Engineer: The target is a nucleotidyltransferase domain-containing protein from Hyphomicrobiales, possibly just one domain of it: MTLPERLAHLPDRKRRELERVAAILFDEFDDALKTKLSMKGKRGRILKLILFGSYARGDWVEDRKSGYRSDYDVLVVVNYDSFAEQHEAWEKAAERFLAELTVTKHLATPVNFIVHTIMDVNDQLRRGRPFLGPEQDLLKIVR

The starting design is a 65-residue minibinder: MLLDEEDEKVEKIYDLLEDLGASVAFMFLGNPGDDFFLVNYKGKLHVFENFDELEKFVDKIKKEQ

Predicted structure:
């Protein structure tokens, strides 16, 4: 168990899956973006990974009868716009998550992630403007 | 409540870790004060609950150079 005990509301499998989600996001960023520089000469960085939504609140759903499953909801916060806008790298991460769910079965839960700069996130929080989905949950968490 | 910007001490540690081949992030889990450092190093994800533990890890991998 590598994630802190503060995730005690999550079963061990969910914690292991979130570790895998984080590792995949780091790997795809490192492969495509870590060595690139912003216009200010700064390296690309993932500054924060934020779990939000039902898995953060503890009210996720896995309905065997209907087949409905809540997603993991992850916000990736990067340092500059050019890194958030590298759609090809993030599409590769999304393809990898789908393969992990449907082919390898290393994930039992679908992954939804979004990428924004720390400036964009703070601008939304300052203005009270929802732009993240599910935005209301994120605004509660960071406000 | 805006997300915290990293202070100079944390930024220096992040730069050093990146030079050693690692990546670092925070992870909020729905409550302020539940955050921790995530460090991806040599294909392994390491988790630290505070800056002191992170500094000890940096010292360890510097000695392995």
């Amino acid at each position: 168990m590598t994630l802190p005990e503060r995730l005690a509301h999550l079963p061990d499998r969910k914690r292991r899956e979130l570790e895998r989600v984080a590792a995949i996001l780091f790997d795809e960023f490192d492969d495509a973006l870590k060595t690139k520089l912003s216009m200010k000469g700064k390296r690309g960085r993932i500054l924060k990974l934020i779990l939000f939504g039902s898995y953060a609140r503890g009210d996720w759903v896995e309905d065997r009868k209907s087949g409905y499953r809540s997603d993991y909801d992850v916000l990736v916060v990067v340092n500059y716009d050019s890194f958030a806008e590298q759609h090809e790298a993030w599409e590769k991460a999304a393809e990898r998550f789908l393969a992990e769910l449907t082919v390898t079965k290393h994930l039992a839960t679908p992954v939804n992630f979004i990428v924004h700069t720390i400036m964009d996130v703070n601008d939304q929080l300052r203005r009270g403007r929802p732009f993240l989905g599910p935005e209301q949950d994120l605004l509660k968490i960071v406000r | 409540m805006l997300l915290d910007e990293e202070d100079e001490k944390v930024e220096k540690i992040y730069d050093l870790l990146e030079d050693l081949g690692a990546s670092v992030a925070f992870m909020f889990l729905g409550n302020p004060g539940d955050d921790f450092f995530l460090v991806n190093y040599k294909g392994k994800l390491h988790v630290f609950e505070n800056f002191d533990e992170l500094e000890k890890f940096v010292d360890k991998i510097k000695k392995e150079q």

What does the site look like?

Analyst: It takes in the target's N-terminal loop, a strand from L47 to L51, and helical stretches around F26, L125 and I141. All structures and effects here are expectations from structure prediction, not measurements, and real binding may differ. The starting design has no reliable placement on the target.

Engineer: The first step pairs D19Q in the binder's first helix with D35A in its second strand. What happens?

Analyst: Predicted binding is essentially unchanged. Two negative charges go, but the binder's position stays uncertain, and the starting design remains the best design so far.

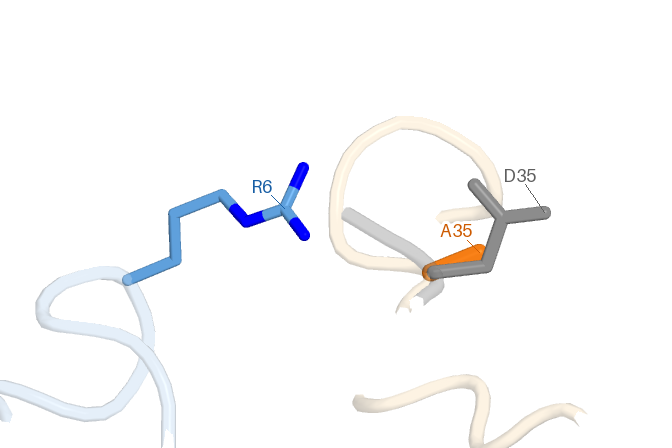
D35A near target R6, with the old side chain in gray, the new one in orange and target residues in blue. Dashes in these pictures mark polar contacts in a single prediction; the description keeps to bonds found in a majority of the models.

Engineer: What about L2R and L3M, in the binder's opening loop?

Analyst: They are computed to be neutral. One leucine becomes charged and the other more flexible, with no trustworthy pose either way. Neither is kept.

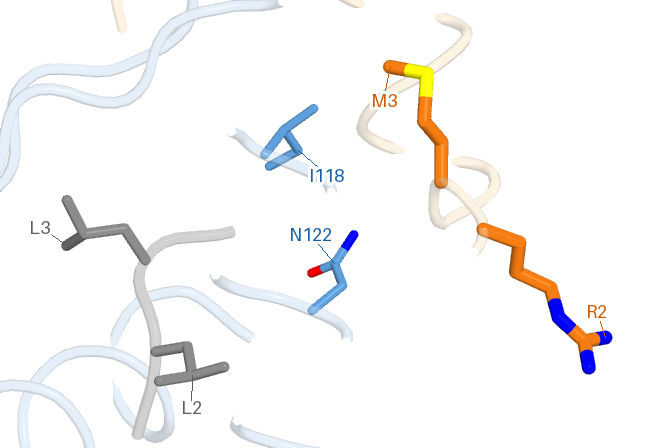
L2R and L3M with target I118 and N122, the old binder laid onto the new pose.

Engineer: And F28L in the first strand with L38E in the second?

Analyst: That pair is predicted to impair binding and is dropped. Glutamate is a poor substitute for leucine in a hydrophobic strand position, but without a dependable pose, contacts cannot explain the result.

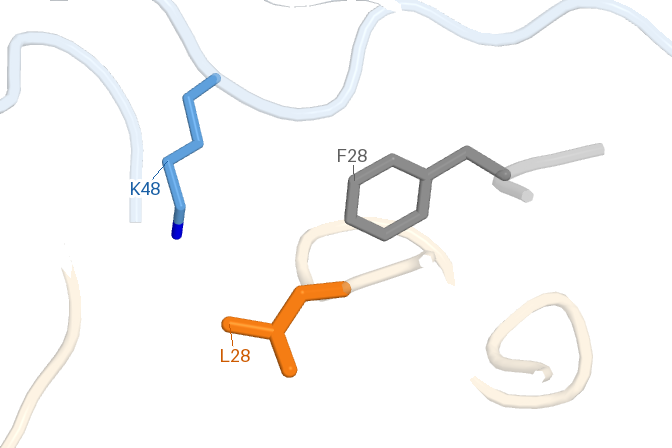
F28L with target K48, the old binder laid onto the new pose.

Engineer: How do L29Y and L38V fare, on the same two strands?

Analyst: The combination is computed to be unfavorable, so it is discarded. One side chain grows and the other shrinks. The placement is still unresolved, and neither can be singled out.

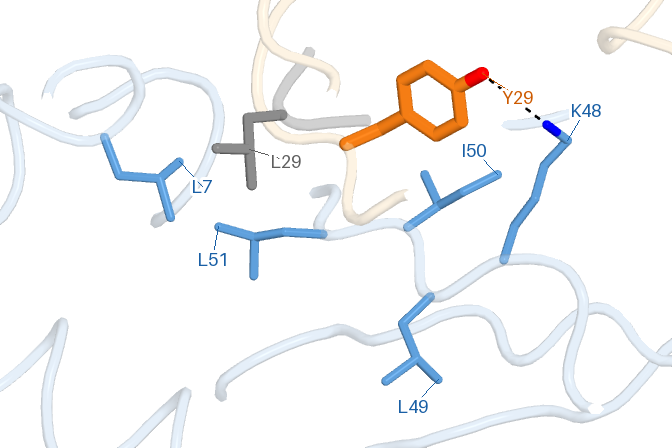
L29Y with target L7 and the strand from K48 to L51.

Engineer: Next come D19N in the helix and V47I in the third strand.

Analyst: They make little predicted difference. Binder I47 is modelled against target L3 and E19, while N19 has no lasting partner. These contacts bring no clear gain, and the starting design stays.

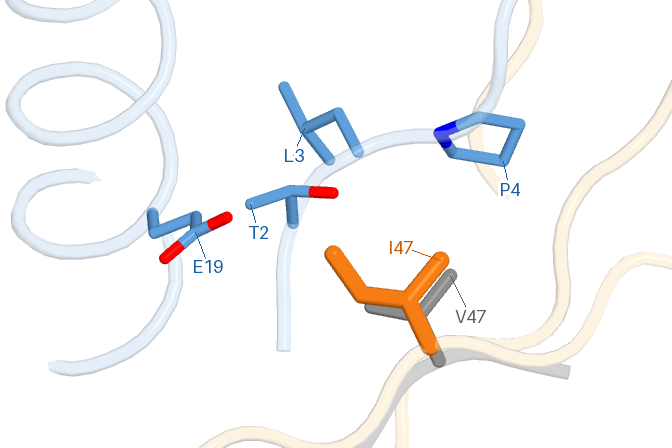
V47I with target T2, L3, P4 and E19.

Engineer: What do F26L and L29E do to the binder's first strand?

Analyst: Together they are predicted to impair binding, and both are left behind. The strand loses an aromatic ring and gains a charge, but the pose is too uncertain to say which matters.

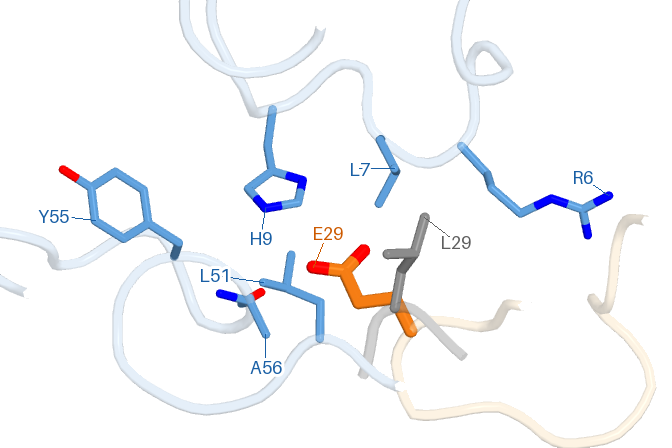
L29E with target R6, L7, H9, L51, Y55 and A56.

Engineer: And E6D in the opening loop, with S23A in the first strand?

Analyst: The computed effect is negligible. Shortening an acid and removing a hydroxyl leave the binder without a settled position, so neither carries forward.

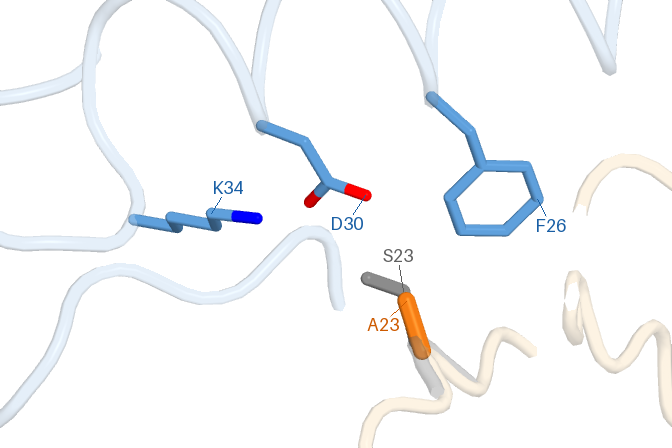
S23A with target F26, D30 and K34.

Engineer: What does L29I do alone, in the first strand?

Analyst: It is predicted to improve binding. Where the leucine had no reliable pose, I29 forms backbone hydrogen bonds with target L49 and L51 and rests against I50, pairing the binder's strand with the target's. Isoleucine branches at its beta carbon and favors extended backbones, which may encourage that pairing. This becomes the best design so far.

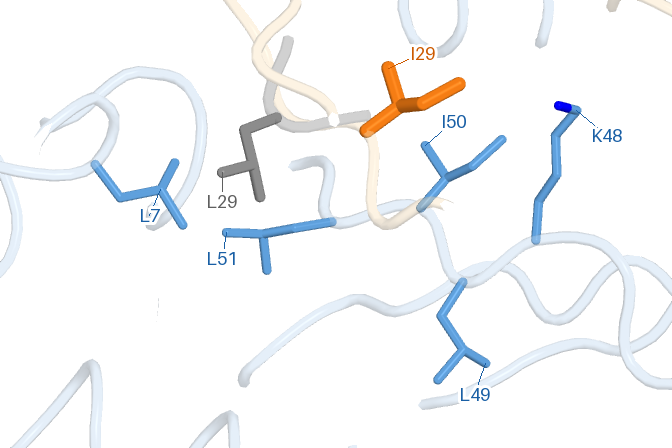
L29I with target L7 and the strand from K48 to L51.

Engineer: On that background, what about N31G, in the loop after the strand?

Analyst: Predicted binding holds about level. The asparagine only grazes target L51, A56, R57 and K140, and glycine keeps no regular contact. Binder G30 gains a backbone bond to target L51 and F28 reaches I141, but D35 loses its bond to target R6. These shifts may cancel, and N31 stays.

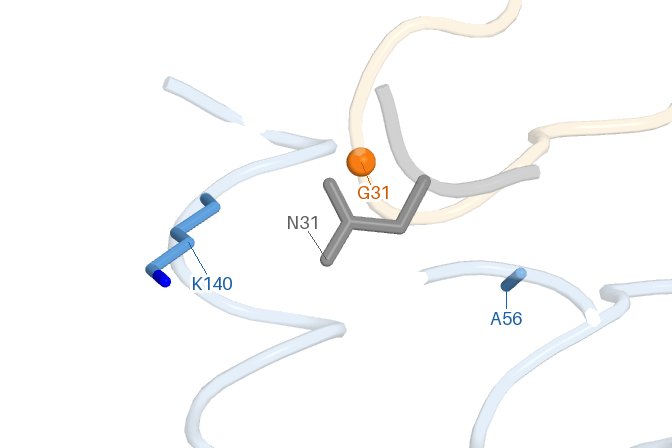
N31G with target A56 and K140.

Engineer: Then F28T and D35R, on the first and second strands?

Analyst: They are computed to be neutral and are not adopted. Binder F28 lies against target L49, I50 and L51, whereas T28 makes backbone bonds with L49 and L51, perhaps trading packing for pairing. Position 35 keeps its bond to target R6 despite the charge reversal, as suits a backbone interaction.

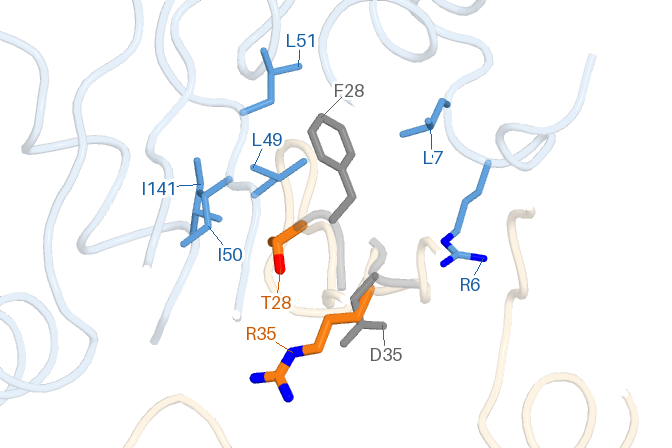
F28T and D35R with target R6, L7, L49, I50, L51 and I141.

Engineer: Does E11M, in the first helix, change anything?

Analyst: Very little, by the prediction. The glutamate brushes target K42 and the methionine brushes R45, so the position looks peripheral. Binder Y14 also loses target R45, and V47 loses target M1. E11 is retained.

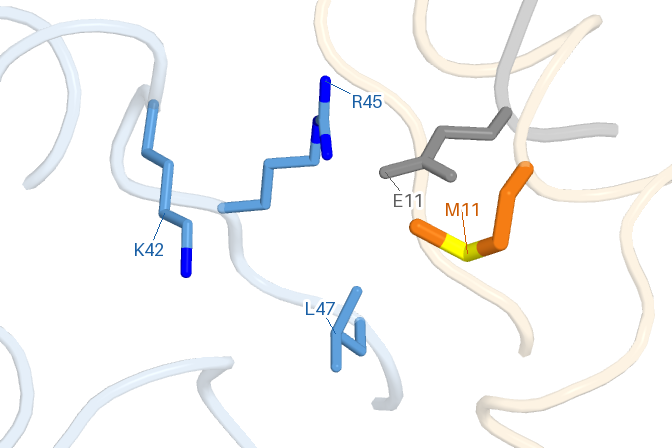
E11M with target K42, R45 and L47.

Engineer: What about D4F in the opening loop with F26E in the first strand?

Analyst: This step is predicted to improve binding greatly. Binder D4 hardly reaches target K48 and I118. F4 nestles among K48, I50, I118, V121, L125, L138 and V142, and its backbone bonds to N122. That largely hydrophobic pocket suits a ring much better than a carboxylate. Binder L3 also takes over from L2 against target N122 and R126.

Binder F26 leans on target F26 and the stretch from I46 to L49. E26 instead makes backbone bonds with L47 and L49 and a salt bridge to K48. Both substitutions plausibly help, though their shares cannot be separated, and both enter the best design so far.

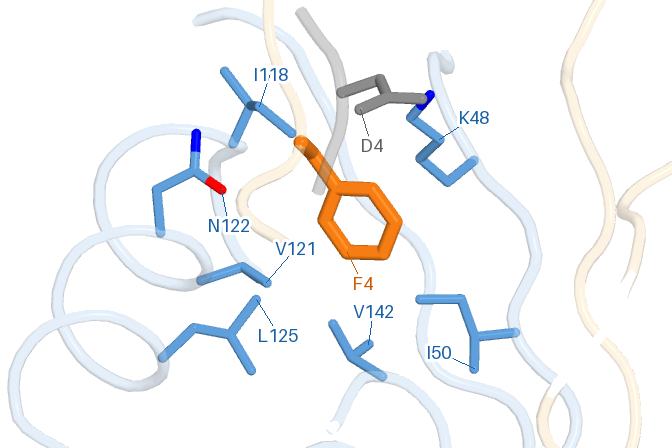
D4F with target K48, I50, I118, V121, N122, L125 and V142.

Engineer: On either side of E26, what do A25K and M27F do?

Analyst: They are computed to be strongly unfavorable. Binder A25 sits against target F26 and I46, and M27 against L49; after the substitutions, no reliable pose remains. Bulkier side chains may crowd the paired strands, though either change could be responsible. Both are rejected.

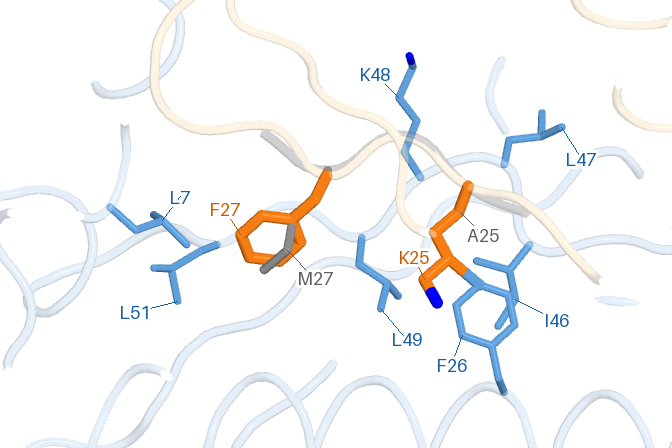
A25K and M27F with target L7, F26, I46 to L49, and L51.

Engineer: How about F28I in the first strand and N40Y in the second?

Analyst: Binding is predicted to improve. By now it is binder position 28 that bonds through its backbone to target L49 and L51. Isoleucine preserves those bonds and the contact with I50, giving up the one with K48. Binder N40 touches target F26 and hydrogen bonds to D27, while Y40 spreads across A23, F26 and D27. Binder M1 also gains target L125. Strand preference and broader helix coverage could each contribute, and the pair joins the best design so far.

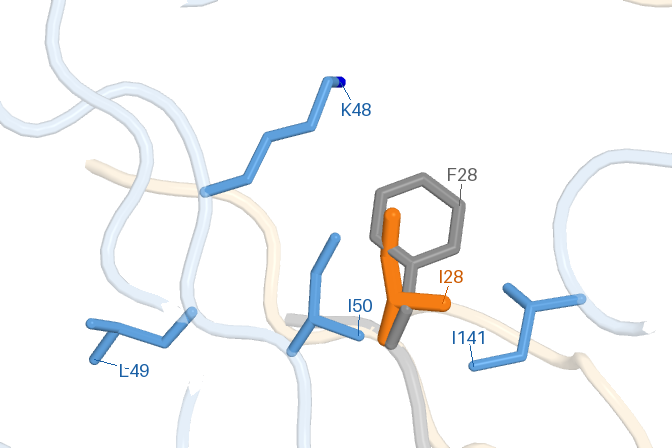
F28I with target K48, L49, I50 and I141.

Engineer: And D34M in the second strand with V47T in the third?

Analyst: The computed result is about even. M34 lies along target R6, which the aspartate only skims. T47 keeps valine's contact with target L3 and swaps packing on T2 for a hydrogen bond to its backbone. Binder D15 picks up target R43, but E49 loses P4. Neither substitution is kept.

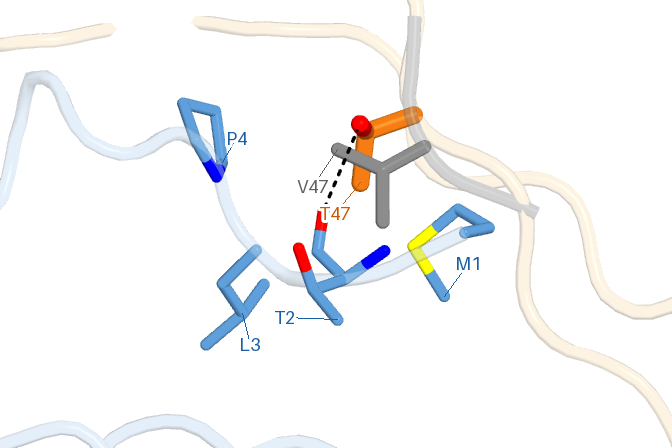
V47T with target M1, T2, L3 and P4.

Engineer: What does V47L do by itself?

Analyst: It has no appreciable predicted effect. Leucine still meets target L3 but loses T2. Binder E49 loses its salt bridge to target R6, and binder M1 leaves L125. The position seems tolerant of similar side chains, and valine stays.

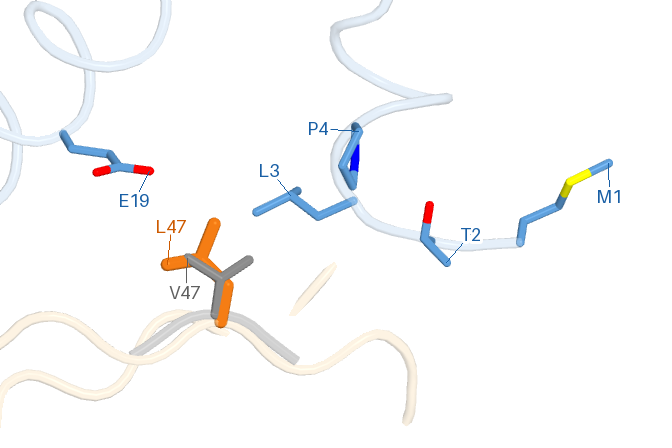
V47L with target M1, T2, L3, P4 and E19.

Engineer: What about A25G in the first strand and D35V in the second?

Analyst: The pair is computed to be favorable and is kept, although both positions lose contact. Alanine presses on target F26 and I46, while glycine only grazes them and L47. V35 loses the aspartate's backbone bond to target R6, and binder Y14 leaves R45.

The gains lie elsewhere: binder G33 and V47 form backbone bonds with target I141 and M1 respectively, and D34 makes a salt bridge to R6. Glycine may let the sheet settle, or valine may steady its strand, but neither is tested alone.

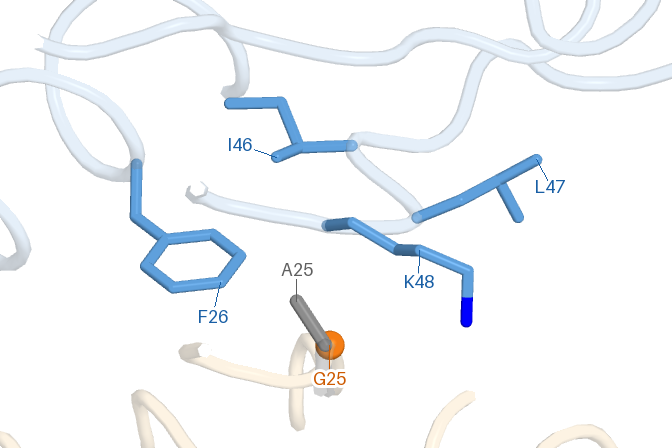
A25G with target F26, I46, L47 and K48.

Engineer: Which design comes out best overall?

Analyst: The one carrying D4F, A25G, F26E, F28I, L29I, D35V and N40Y: MLLFEEDEKVEKIYDLLEDLGASVGEMIIGNPGDVFFLVYYKGKLHVFENFDELEKFVDKIKKEQ

It is predicted to bind far better than the start, with a confidently modelled interface.

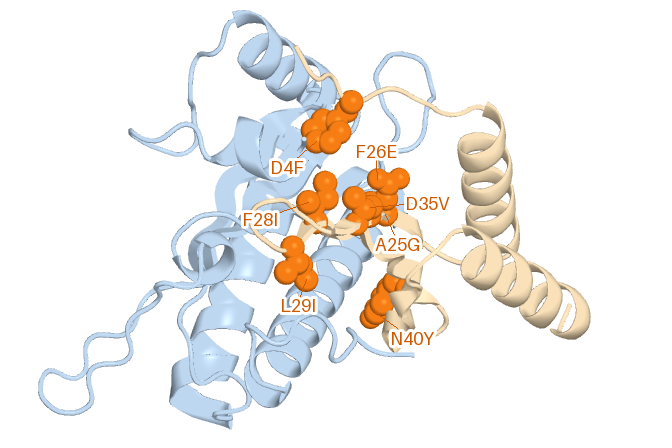
The final complex, with the target in pale blue, the binder in pale orange and side chains that differ from the start as orange spheres.

Engineer: So what does this target want from a binder?

Analyst: The predictions favor a strand that pairs with target L47, L49 and L51, here through the backbones of binder E26 and I28. An acid at 26 complements target K48, and isoleucines suit 28 and 29, with I29 ending up against target L3 and L7. They also favor a large hydrophobic side chain at binder position 4, in the pocket around target I50, I118, V121, L125 and V142.

Around that core, binder Y40, L38 and L45 cover target F26, while F36 and V47 rest on the target's N-terminal loop. Acids meet the flanking arginines: binder D15 and E18 at target R45, and D34 and E49 at R6.

The clearest thing to avoid is enlarging binder positions 25 and 27 together; the best design has glycine and methionine there. Tyrosine or glutamate at 29, and glutamate or valine at 38, appear only in pairs with poorer predicted binding, so those cautions are tentative.